The binder covers a surface of a methyltransferase made up of the enzyme's N-terminal segment and several nearby helices and loops, where nonpolar side chains lie among lysines. It is a 94-residue minibinder that meets this surface with its second and third helices and its C-terminal tail. All structures, and all verdicts on whether an edit helps, harms or leaves binding alone, are computed rather than measured.

Target sequence: MKKFIINNYLEDIRKKIPAYDLMLEIIFNSILKVKTDISQIKNILAIGGQSFEAKNLSKIYNNSKITIVEPSEIMLNIVKNECKDLKNLEYICDKFENYKNNKNFQLCLCLLVLQFVENPRSFLEKIYNSLDKNSLFIISIFSNKQLAYWKEFALSRGAKKEQVEKTFNNQSEIMNVLSPDYTETLLKGIGFLKVEKICEILSVDMWIAEK

Starting binder sequence: MTKEELMADIEALIAEAQDLLEKKENPDKVHDLIIQAMINQEELADILEKELAEVDEGDEDAKKQLEEDIDRFDDLYDQIEELKDQNPLFMFKH

The predicted pose of the binder on its target:
């Protein structure tokens, strides 16, 4: 019998994103310790945030309110269930573009989302306008760079061949084709300061920036 | 849910996802429909695994019906996998 194992689907990201766990470790065990004062962080925004992000943010910023914005009701319910014992989470089942924000955030994470957003500029402008002065923004993308190396990496990890080859051969059919240079130009042009690339690992790039 | 209810529900989820994909509408809803179909197919697998373990080897009618149910089950799996390949959100979003 051909059986889905839904928990394996939830872990499939690691087959496709080089250094996925290392990127998260760098964020939680390095960047946030250097760049934030816990006492100054009251509201945190995690766009497309999953259970691991929610758990770590909640543990580090236990007196802050963490807002998870995720359009998938099913994926959000998985996060709610896995985080049911955490008291400082707020869940918004909507696209971030539609979210009626009534807070100013001091920290925002937006990891591996922008390649699926219809209008990246407008999306990043909304994030910028949602942030307090001196806030930290952390963003990662799947880009158009080094796809041949990424393809063989993902296949070697057991990612589904049809998905990997479609990404390699026809990226524009499945996502926005983002370059790291274009993304950095958007961040600076919107008004983010101290835009710093933390890593580039095959087709995955991560920056930090300040408002 | 019963075996028959799960199969019908999975078929309905697939049909709705197929319709939205054909119209190129609502990729987030397509994503949710496909995930729900995967969850229901996993539950259906548990039911069929129990029936397979419990079937009387001498009951040829029950064995034949179970084989047909498994064939239909495997076809639903293949249809769900094909839908995943058509929705860009399954490439890199969870």
């Amino acid at each position: 019998m051909k059986k889905f194992i839904i928990n394996n689907y939830l872990e499939d990201i690691r087959k496709k994103i080089p250094a996925y766990d290392l990127m998260l470790e760098i964020i939680f065990n390095s960047i946030l310790k250097v760049k934030t004062d816990i006492s100054q962080i009251k509201n945190i925004l995690a766009i497309g945030g999953q259970s691991f992000e929610a758990k770590n943010l909640s543990k580090i910023y236990n007196n802050s309110k963490i807002t998870i914005v995720e359009p998938s009701e099913i994926m959000l319910n998985i996060v709610k269930n896995e985080c049911k014992d955490l008291k400082n989470l707020e869940y918004i089942c909507d696209k971030f573009e539609n979210y009626k924000n009534n807070k100013n955030f001091q920290l925002c994470l937006c990891l591996l989302v922008l390649q699926f957003v219809e209008n990246p500029r407008s999306f990043l402008e909304k994030i910028y306008n949602s942030l307090d002065k001196n806030s930290l923004f952390i963003i990662s993308i799947f880009s158009n760079k080094q796809l041949a190396y990424w393809k063989e990496f993902a296949l070697s990890r057991g990612a589904k061949k049809e998905q990997v080859e479609k990404t390699f051969n026809n990226q524009s059919e499945i996502m926005n084709v983002l370059s790291p240079d274009y993304t950095e130009t958007l961040l600076k042009g919107i008004g983010f300061l101290k835009v710093e690339k933390i890593c580039e690992i095959l087709s995955v790039d991560m920056w930090i920036a300040e408002k | 849910m019963t075996k028959e209810e799960l199969m019908a529900d999975i078929e309905a989820l697939i049909a709705e996802a197929q319709d939205l994909l054909e119209k190129k509408e609502n990729p987030d809803k397509v994503h949710d429909l496909i995930i729900q179909a995967m969850i229901n197919q996993e539950e259906l697998a548990d039911i069929l695994e129990k029936e397979l373990a419990e079937v009387d080897e001498g009951d040829e009618d029950a064995k034949k019906q179970l084989e047909e149910d498994i064939d239909r089950f495997d076809d639903l799996y293949d249809q769900i996998e094909e839908l995943k390949d058509q929705n860009p959100l399954f490439m890199f979003k969870h």

Each mutant is made from, and compared with, the reference, meaning the best design so far. All edits are to the binder.

The first mutant combines Glu49Ala and Asp85Leu. In the starting design, Glu49 of helix 2 touches target Met1 and forms a salt bridge with target Lys3, while Asp85 of helix 3 pairs with target Lys160 near the like-charged Glu162. The modelled interaction gets weaker. No reliable pose emerges, but losing the salt bridges plausibly costs more than any relief of repulsion returns.

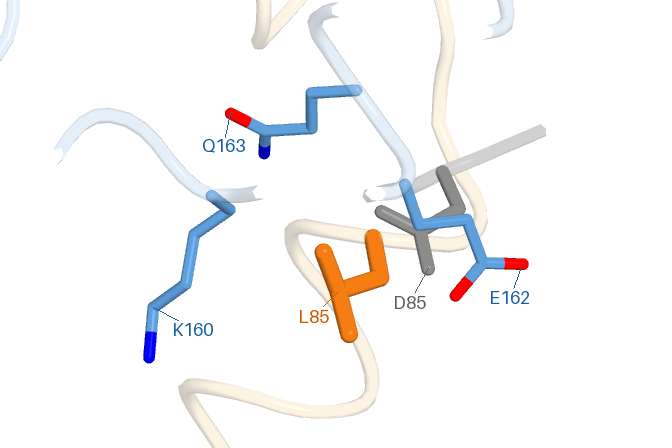
Asp85Leu is shown near target Lys160, Glu162 and Gln163, with the old side chain gray, the new one orange and target residues blue. The close-ups each come from a single predicted structure, whose polar contacts are dashed; a bond that most other predictions lack is treated as absent in the text.

Tyr77Ile and Phe90Arg replace two aromatic residues. Tyr77 of helix 3 lies along target Lys2, Lys3 and Phe4, and Phe90 in the tail touches target Tyr9 while its backbone hydrogen-bonds to target Lys16. The result is a weaker modelled interaction. The mutant's placement is uncertain, though isoleucine may cover the target's N-terminal segment less well than a broad ring.

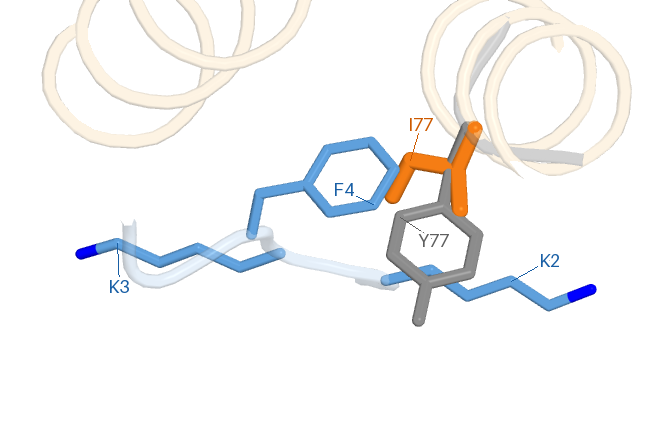
Tyr77Ile is laid onto the reference pose beside target Lys2, Lys3 and Phe4.

In the next mutant, Glu49Phe removes an acidic partner of target Lys3, and Phe92Arg changes a tail residue that sits among target Ile17, Phe116, Phe142, Trp150 and Met175. The modelled interaction becomes much weaker, and no dependable pose is found. A charge in that largely nonpolar pocket is a likely cause, although the lost salt bridge may contribute.

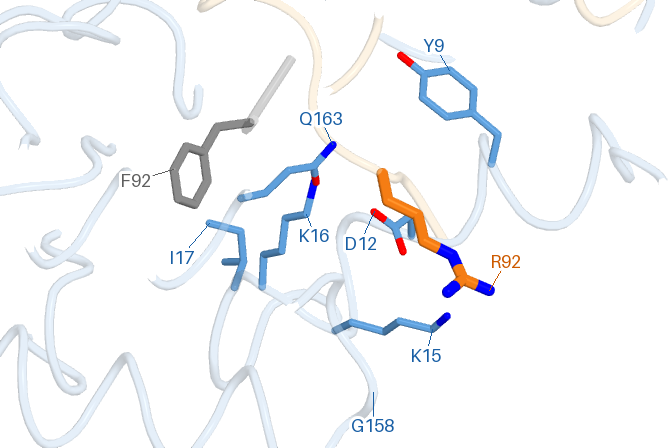
Phe92Arg is overlaid on the reference pose, with target residues including Tyr9, Asp12, Lys16 and Ile17.

Glu42Arg and Lys93Glu each reverse a charge. Glu42 of helix 2 rests on target Phe4 and hydrogen-bonds to the backbone of target Ile6, whereas Lys93 in the tail only grazes target Tyr9, Glu70, Pro71 and Phe116. Together they greatly weaken the modelled interaction. The new contacts cannot be assigned, but arginine cannot accept a backbone hydrogen bond as glutamate can, which may explain part of the loss.

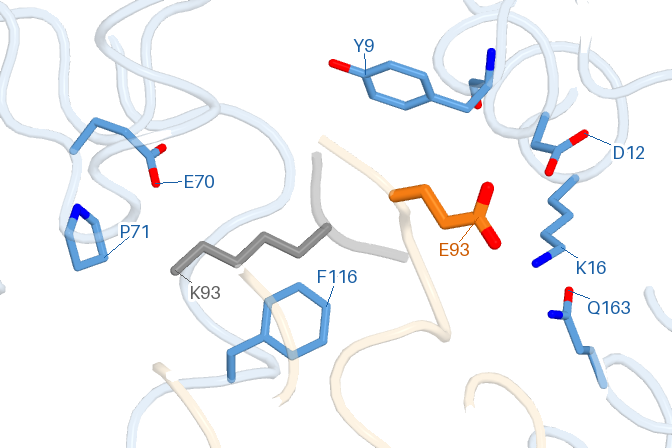
Lys93Glu appears with target residues including Tyr9, Glu70, Pro71 and Phe116.

Asp32Ser is paired with His94Ser. Asp32 of helix 2 hydrogen-bonds to target Ser72 and the backbone of target Glu73, and touches target Ile74; the terminal His94 contacts target Ile13 and, through its backbone, target Gln50. The modelled interaction is about as strong as before, so the reference stays. Both serines make only marginal contact, and the binder shifts, losing the hydrogen bonds of its Gln41 while bringing its Lys84 against target Tyr9 and its Asn87 to target Gln163. These gains and losses appear to balance.

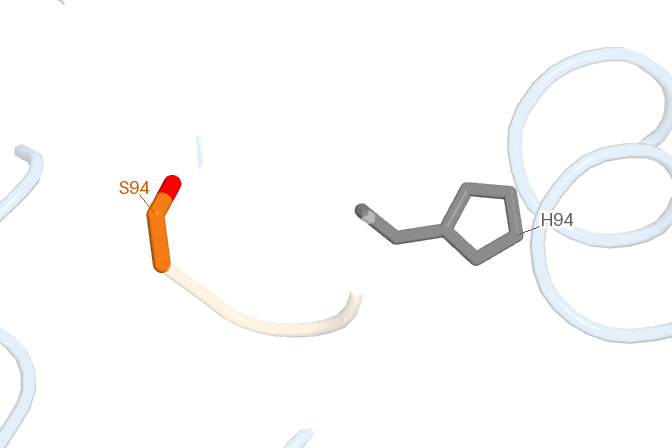
His94Ser is shown with the earlier binder laid onto the new pose and no target residue near enough to draw.

Asp32Leu and Asp74Ile exchange two acids for nonpolar residues. Binder Asp32 bonds to target Ser72, and binder Asp74, in helix 3, lies against target Lys2 and hydrogen-bonds to its backbone. A much weaker modelled interaction follows, with no trustworthy pose. Neither new side chain can hydrogen-bond. Since position 32 tolerates serine, the loss of Asp74 is a reasonable suspect, but leucine may also fit poorly where a small polar residue does not.

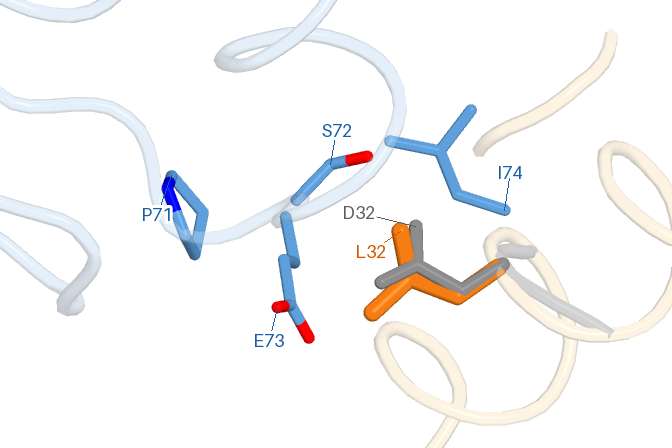
Asp32Leu is placed on the reference pose next to target Pro71, Ser72, Glu73 and Ile74.

Leu89Val and Phe90Tyr alter neighbouring tail residues that touch target Phe116 and Tyr9, respectively. The modelled strength is essentially unchanged, and neither edit is kept. Val89 only brushes target Ile174, while Tyr90 still meets target Tyr9 but lacks the backbone bond to target Lys16. The similar shapes of the old and new residues probably account for the tolerance.

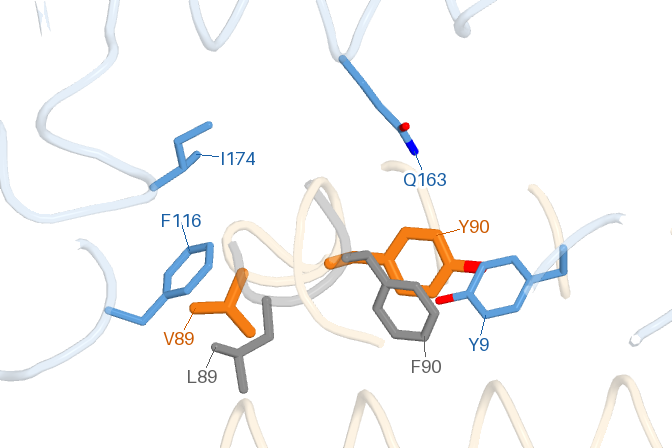
Leu89Val and Phe90Tyr are drawn with target Tyr9, Phe116, Gln163 and Ile174.

Glu42Tyr and Lys93Leu replace the glutamate bonded to the backbone of target Ile6 and the loosely engaged tail lysine. Here the modelled interaction weakens. The pose is unresolved, but the result is again consistent with a role for the carboxylate at 42, although both mutants that so far remove it also change position 93.

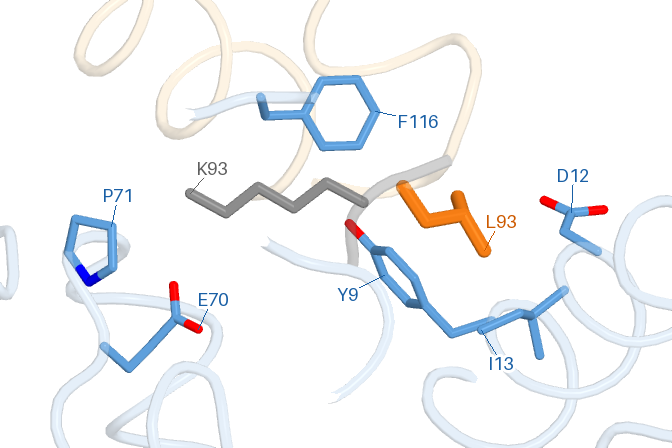
Lys93Leu is shown among target Tyr9, Asp12, Ile13, Glu70, Pro71 and Phe116.

Ala45Phe enlarges a helix 2 residue that sits against target Lys3, and the accompanying Asp74Gln changes the acid bonded to the backbone of target Lys2. This pair gives a weaker modelled interaction and no clear binding geometry. A phenyl ring may crowd the target's N-terminal segment, or the longer, neutral glutamine may fail to reproduce the aspartate's bond.

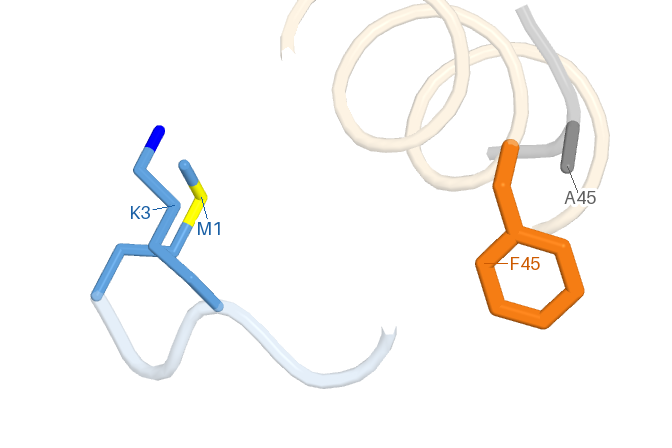
Ala45Phe is seen beside target Met1 and Lys3.

Phe90Ala, a single edit, trims the tail residue that touches target Tyr9 and bonds through its backbone to target Lys16. The modelled interaction gets much stronger, and this mutant becomes the reference. Ala90 itself makes no persistent contact. Instead the binder repositions, so that its Pro27 reaches target Ile174 and its Lys84 reaches target Tyr9, while some helix 2 contacts with target Lys2, Ser72 and Met75 lapse. A bulky residue at 90 probably obstructs this arrangement, which would also fit the lack of gain in the tyrosine and arginine mutants.

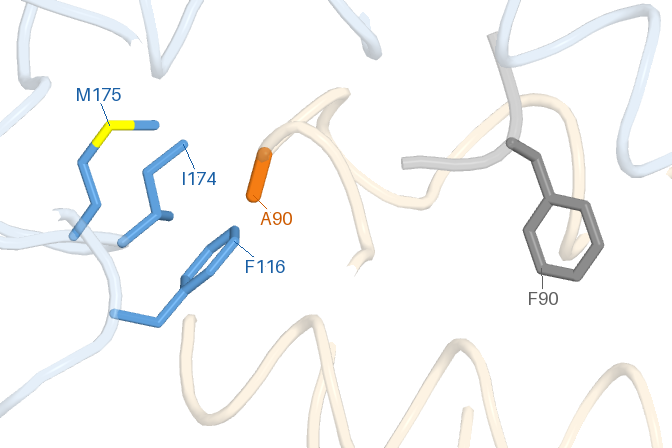
Phe90Ala is shown with the earlier binder laid onto the new pose, near target Phe116, Ile174 and Met175.

On the Ala90 background, Lys84Asn and Gln86Asn modify the end of helix 3. Lys84 leans on target Tyr9 and makes a backbone hydrogen bond to target Gln163, which Gln86 scarcely reaches. The modelled interaction strengthens greatly, and both edits are carried forward. Asn84 keeps the backbone bond and now hydrogen-bonds to target Tyr9, and Asn86 bonds to target Lys166. Binder Gln41 and Glu42 also regain bonds to the target's N-terminal backbone, although binder Glu81 leaves target Phe4. Short amides seem well matched to these polar partners, but the share of each edit is unknown.

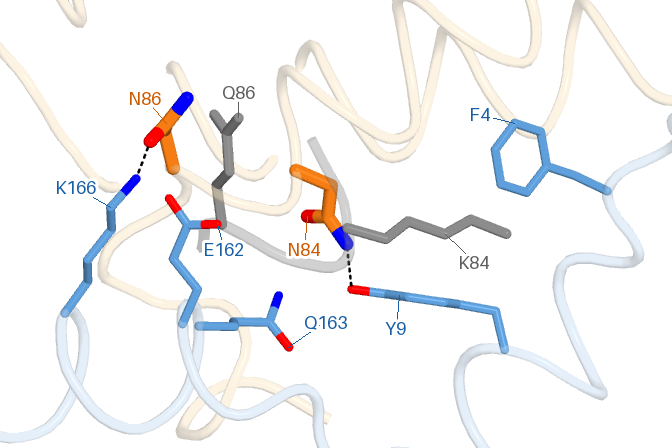
Lys84Asn and Gln86Asn appear with target Phe4, Tyr9, Glu162, Gln163 and Lys166.

Tyr77Val and Asn87Tyr change the ring spanning target Lys2, Lys3 and Phe4 and a tail residue in glancing contact with target Thr167. Relative to the new reference, the modelled interaction is far weaker. Val77 retains target Lys2 and Phe4 but misses Lys3, and Tyr87 only skims target Gln163. Despite some new contacts elsewhere, binder Gln41 loses its bond to target Lys2 and binder Glu42 comes off target Phe4. As with isoleucine, a small branched residue at 77 may support this segment poorly, though neither mutant isolates that effect.

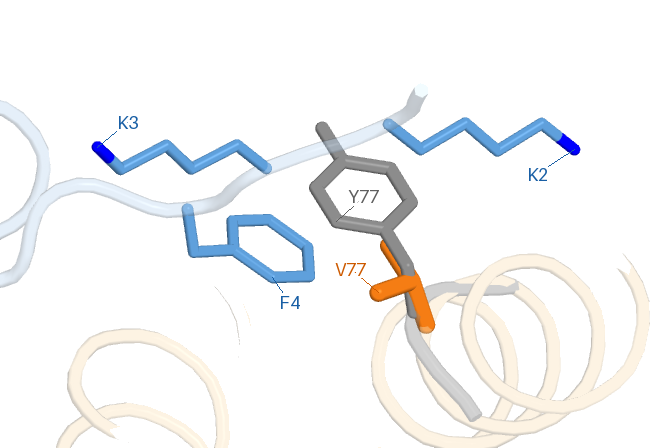
Tyr77Val is drawn against target Lys2, Lys3 and Phe4.

Glu42Lys comes with Phe92Leu. In the reference, Glu42 touches target Phe4 and Ile5 and bonds to the Ile6 backbone, and Phe92 occupies the pocket around target Phe116, Phe142 and Trp150. The modelled interaction gets weaker. Lys42 contacts only target Lys3, and binder Asp46 and Asp74 lose their links to target Lys3 and Lys2, respectively. Leu92 keeps the pocket contacts except target Gln171. This pattern suggests that a positive charge disturbs the lysine-rich N-terminal segment, although leucine may also fill the pocket less completely.

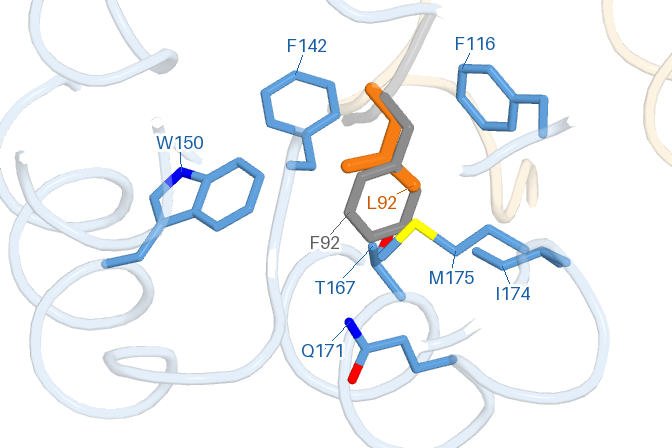
Phe92Leu is shown with target residues including Phe116, Phe142, Trp150, Gln171 and Met175.

Tyr77Trp alone enlarges the ring lying along target Lys2, Lys3 and Phe4. It weakens the modelled interaction. Trp77 no longer touches target Lys3, and although binder Glu81 gains a salt bridge to target Lys2, binder Gln41 loses its hold on target Lys2 and Phe4. The indole probably displaces the segment from helix 2. Taken with the isoleucine and valine mutants, this suggests that tyrosine's particular shape matters more than nonpolar bulk.

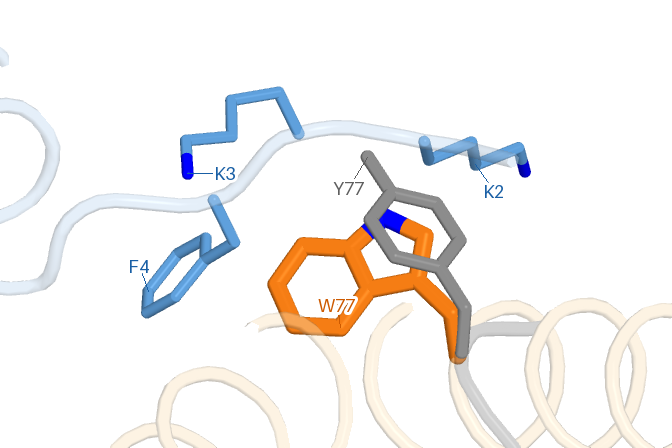
Tyr77Trp appears alongside target Lys2, Lys3 and Phe4.

Leu48Phe in helix 2 and Phe73Asn in helix 3 change residues that both touch target Met1, with Phe73 also contacting target Lys2. The modelled interaction gets stronger, making this mutant the reference. Phe48 stays on target Met1, while Asn73 hardly reaches target Lys2. Binder Glu42, Asp74 and Asp78 gain contacts with target Lys3, Met1 and Lys2, respectively. Moving the ring from one helix to the other may let the target's N-terminus settle closer to these acids, but the two edits cannot be credited separately.

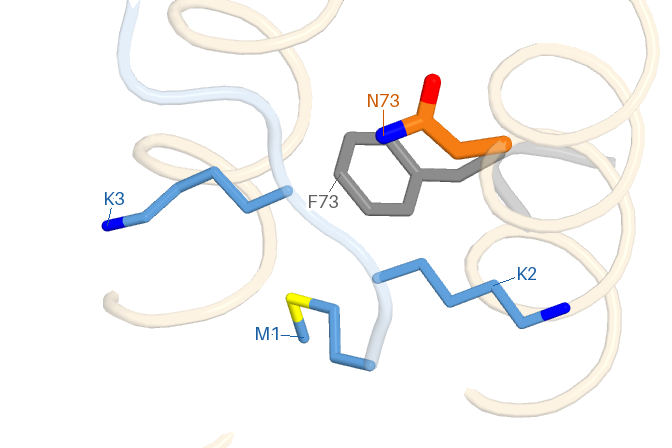
Phe73Asn is shown near target Met1, Lys2 and Lys3.

Asp46Ala and Asp85Glu alter acids of helices 2 and 3 that form salt bridges with target Lys3 and Lys160, respectively. The modelled interaction holds roughly steady, and the reference is retained. Glu85 preserves its salt bridge, Ala46 keeps only a faint contact with target Lys3, and binder Asn73 gains a hydrogen bond to the backbone of target Lys2. Asp46 may be dispensable because binder Glu49 also pairs with target Lys3.

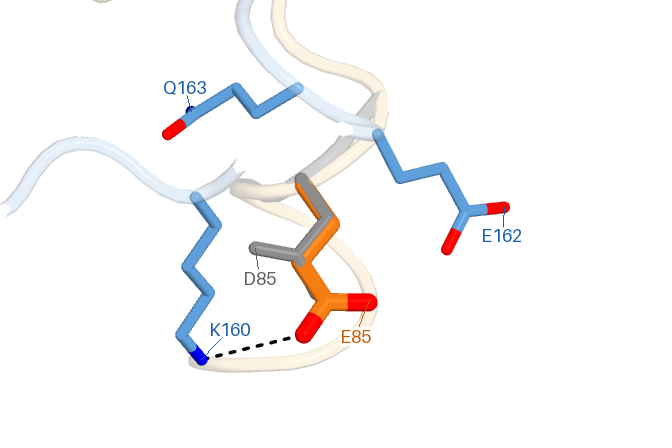
Asp85Glu is drawn with target Lys160, Glu162 and Gln163.

The best design overall carries Leu48Phe, Phe73Asn, Lys84Asn, Gln86Asn and Phe90Ala. Its modelled interaction is much stronger than that of the starting design, and its interface is predicted with confidence.

Final binder sequence: MTKEELMADIEALIAEAQDLLEKKENPDKVHDLIIQAMINQEELADIFEKELAEVDEGDEDAKKQLEEDIDRNDDLYDQIEELNDNNPLAMFKH

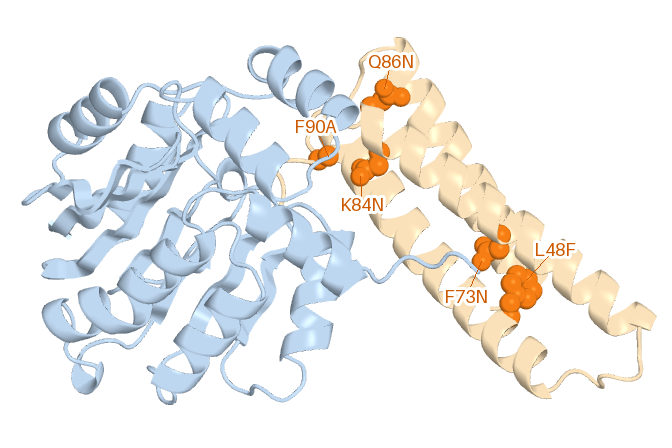
The whole final complex is shown with the target pale blue, the binder pale orange and the side chains that differ from the start as orange spheres.

For this target, the predictions favor a binder that holds the N-terminal segment between two helices. Binder Gln41, Glu42 and Asp74 supply hydrogen-bonding side chains for its backbone, acids such as Glu49 and Asp78 pair with its lysines, and Tyr77 lies along it. A small residue at 45 and the combination of Phe48 with Asn73 suit the same region, while nonpolar binder Ile35, Met38 and Ile39 cover the patch around target Ile6 and Tyr9. Toward the binder's C-terminus, the predictions favor short amides at 84 and 86, an acid at 85 facing target Lys160, alanine at 90, and phenylalanine at 92 in the target's aromatic pocket. They argue most directly against phenylalanine at 90 and tryptophan at 77. On the less certain evidence of paired edits, they also disfavor small branched residues at 77, bulk at 45, a positive charge at 42 or 92, and removal of the acids at 42, 49 and 74.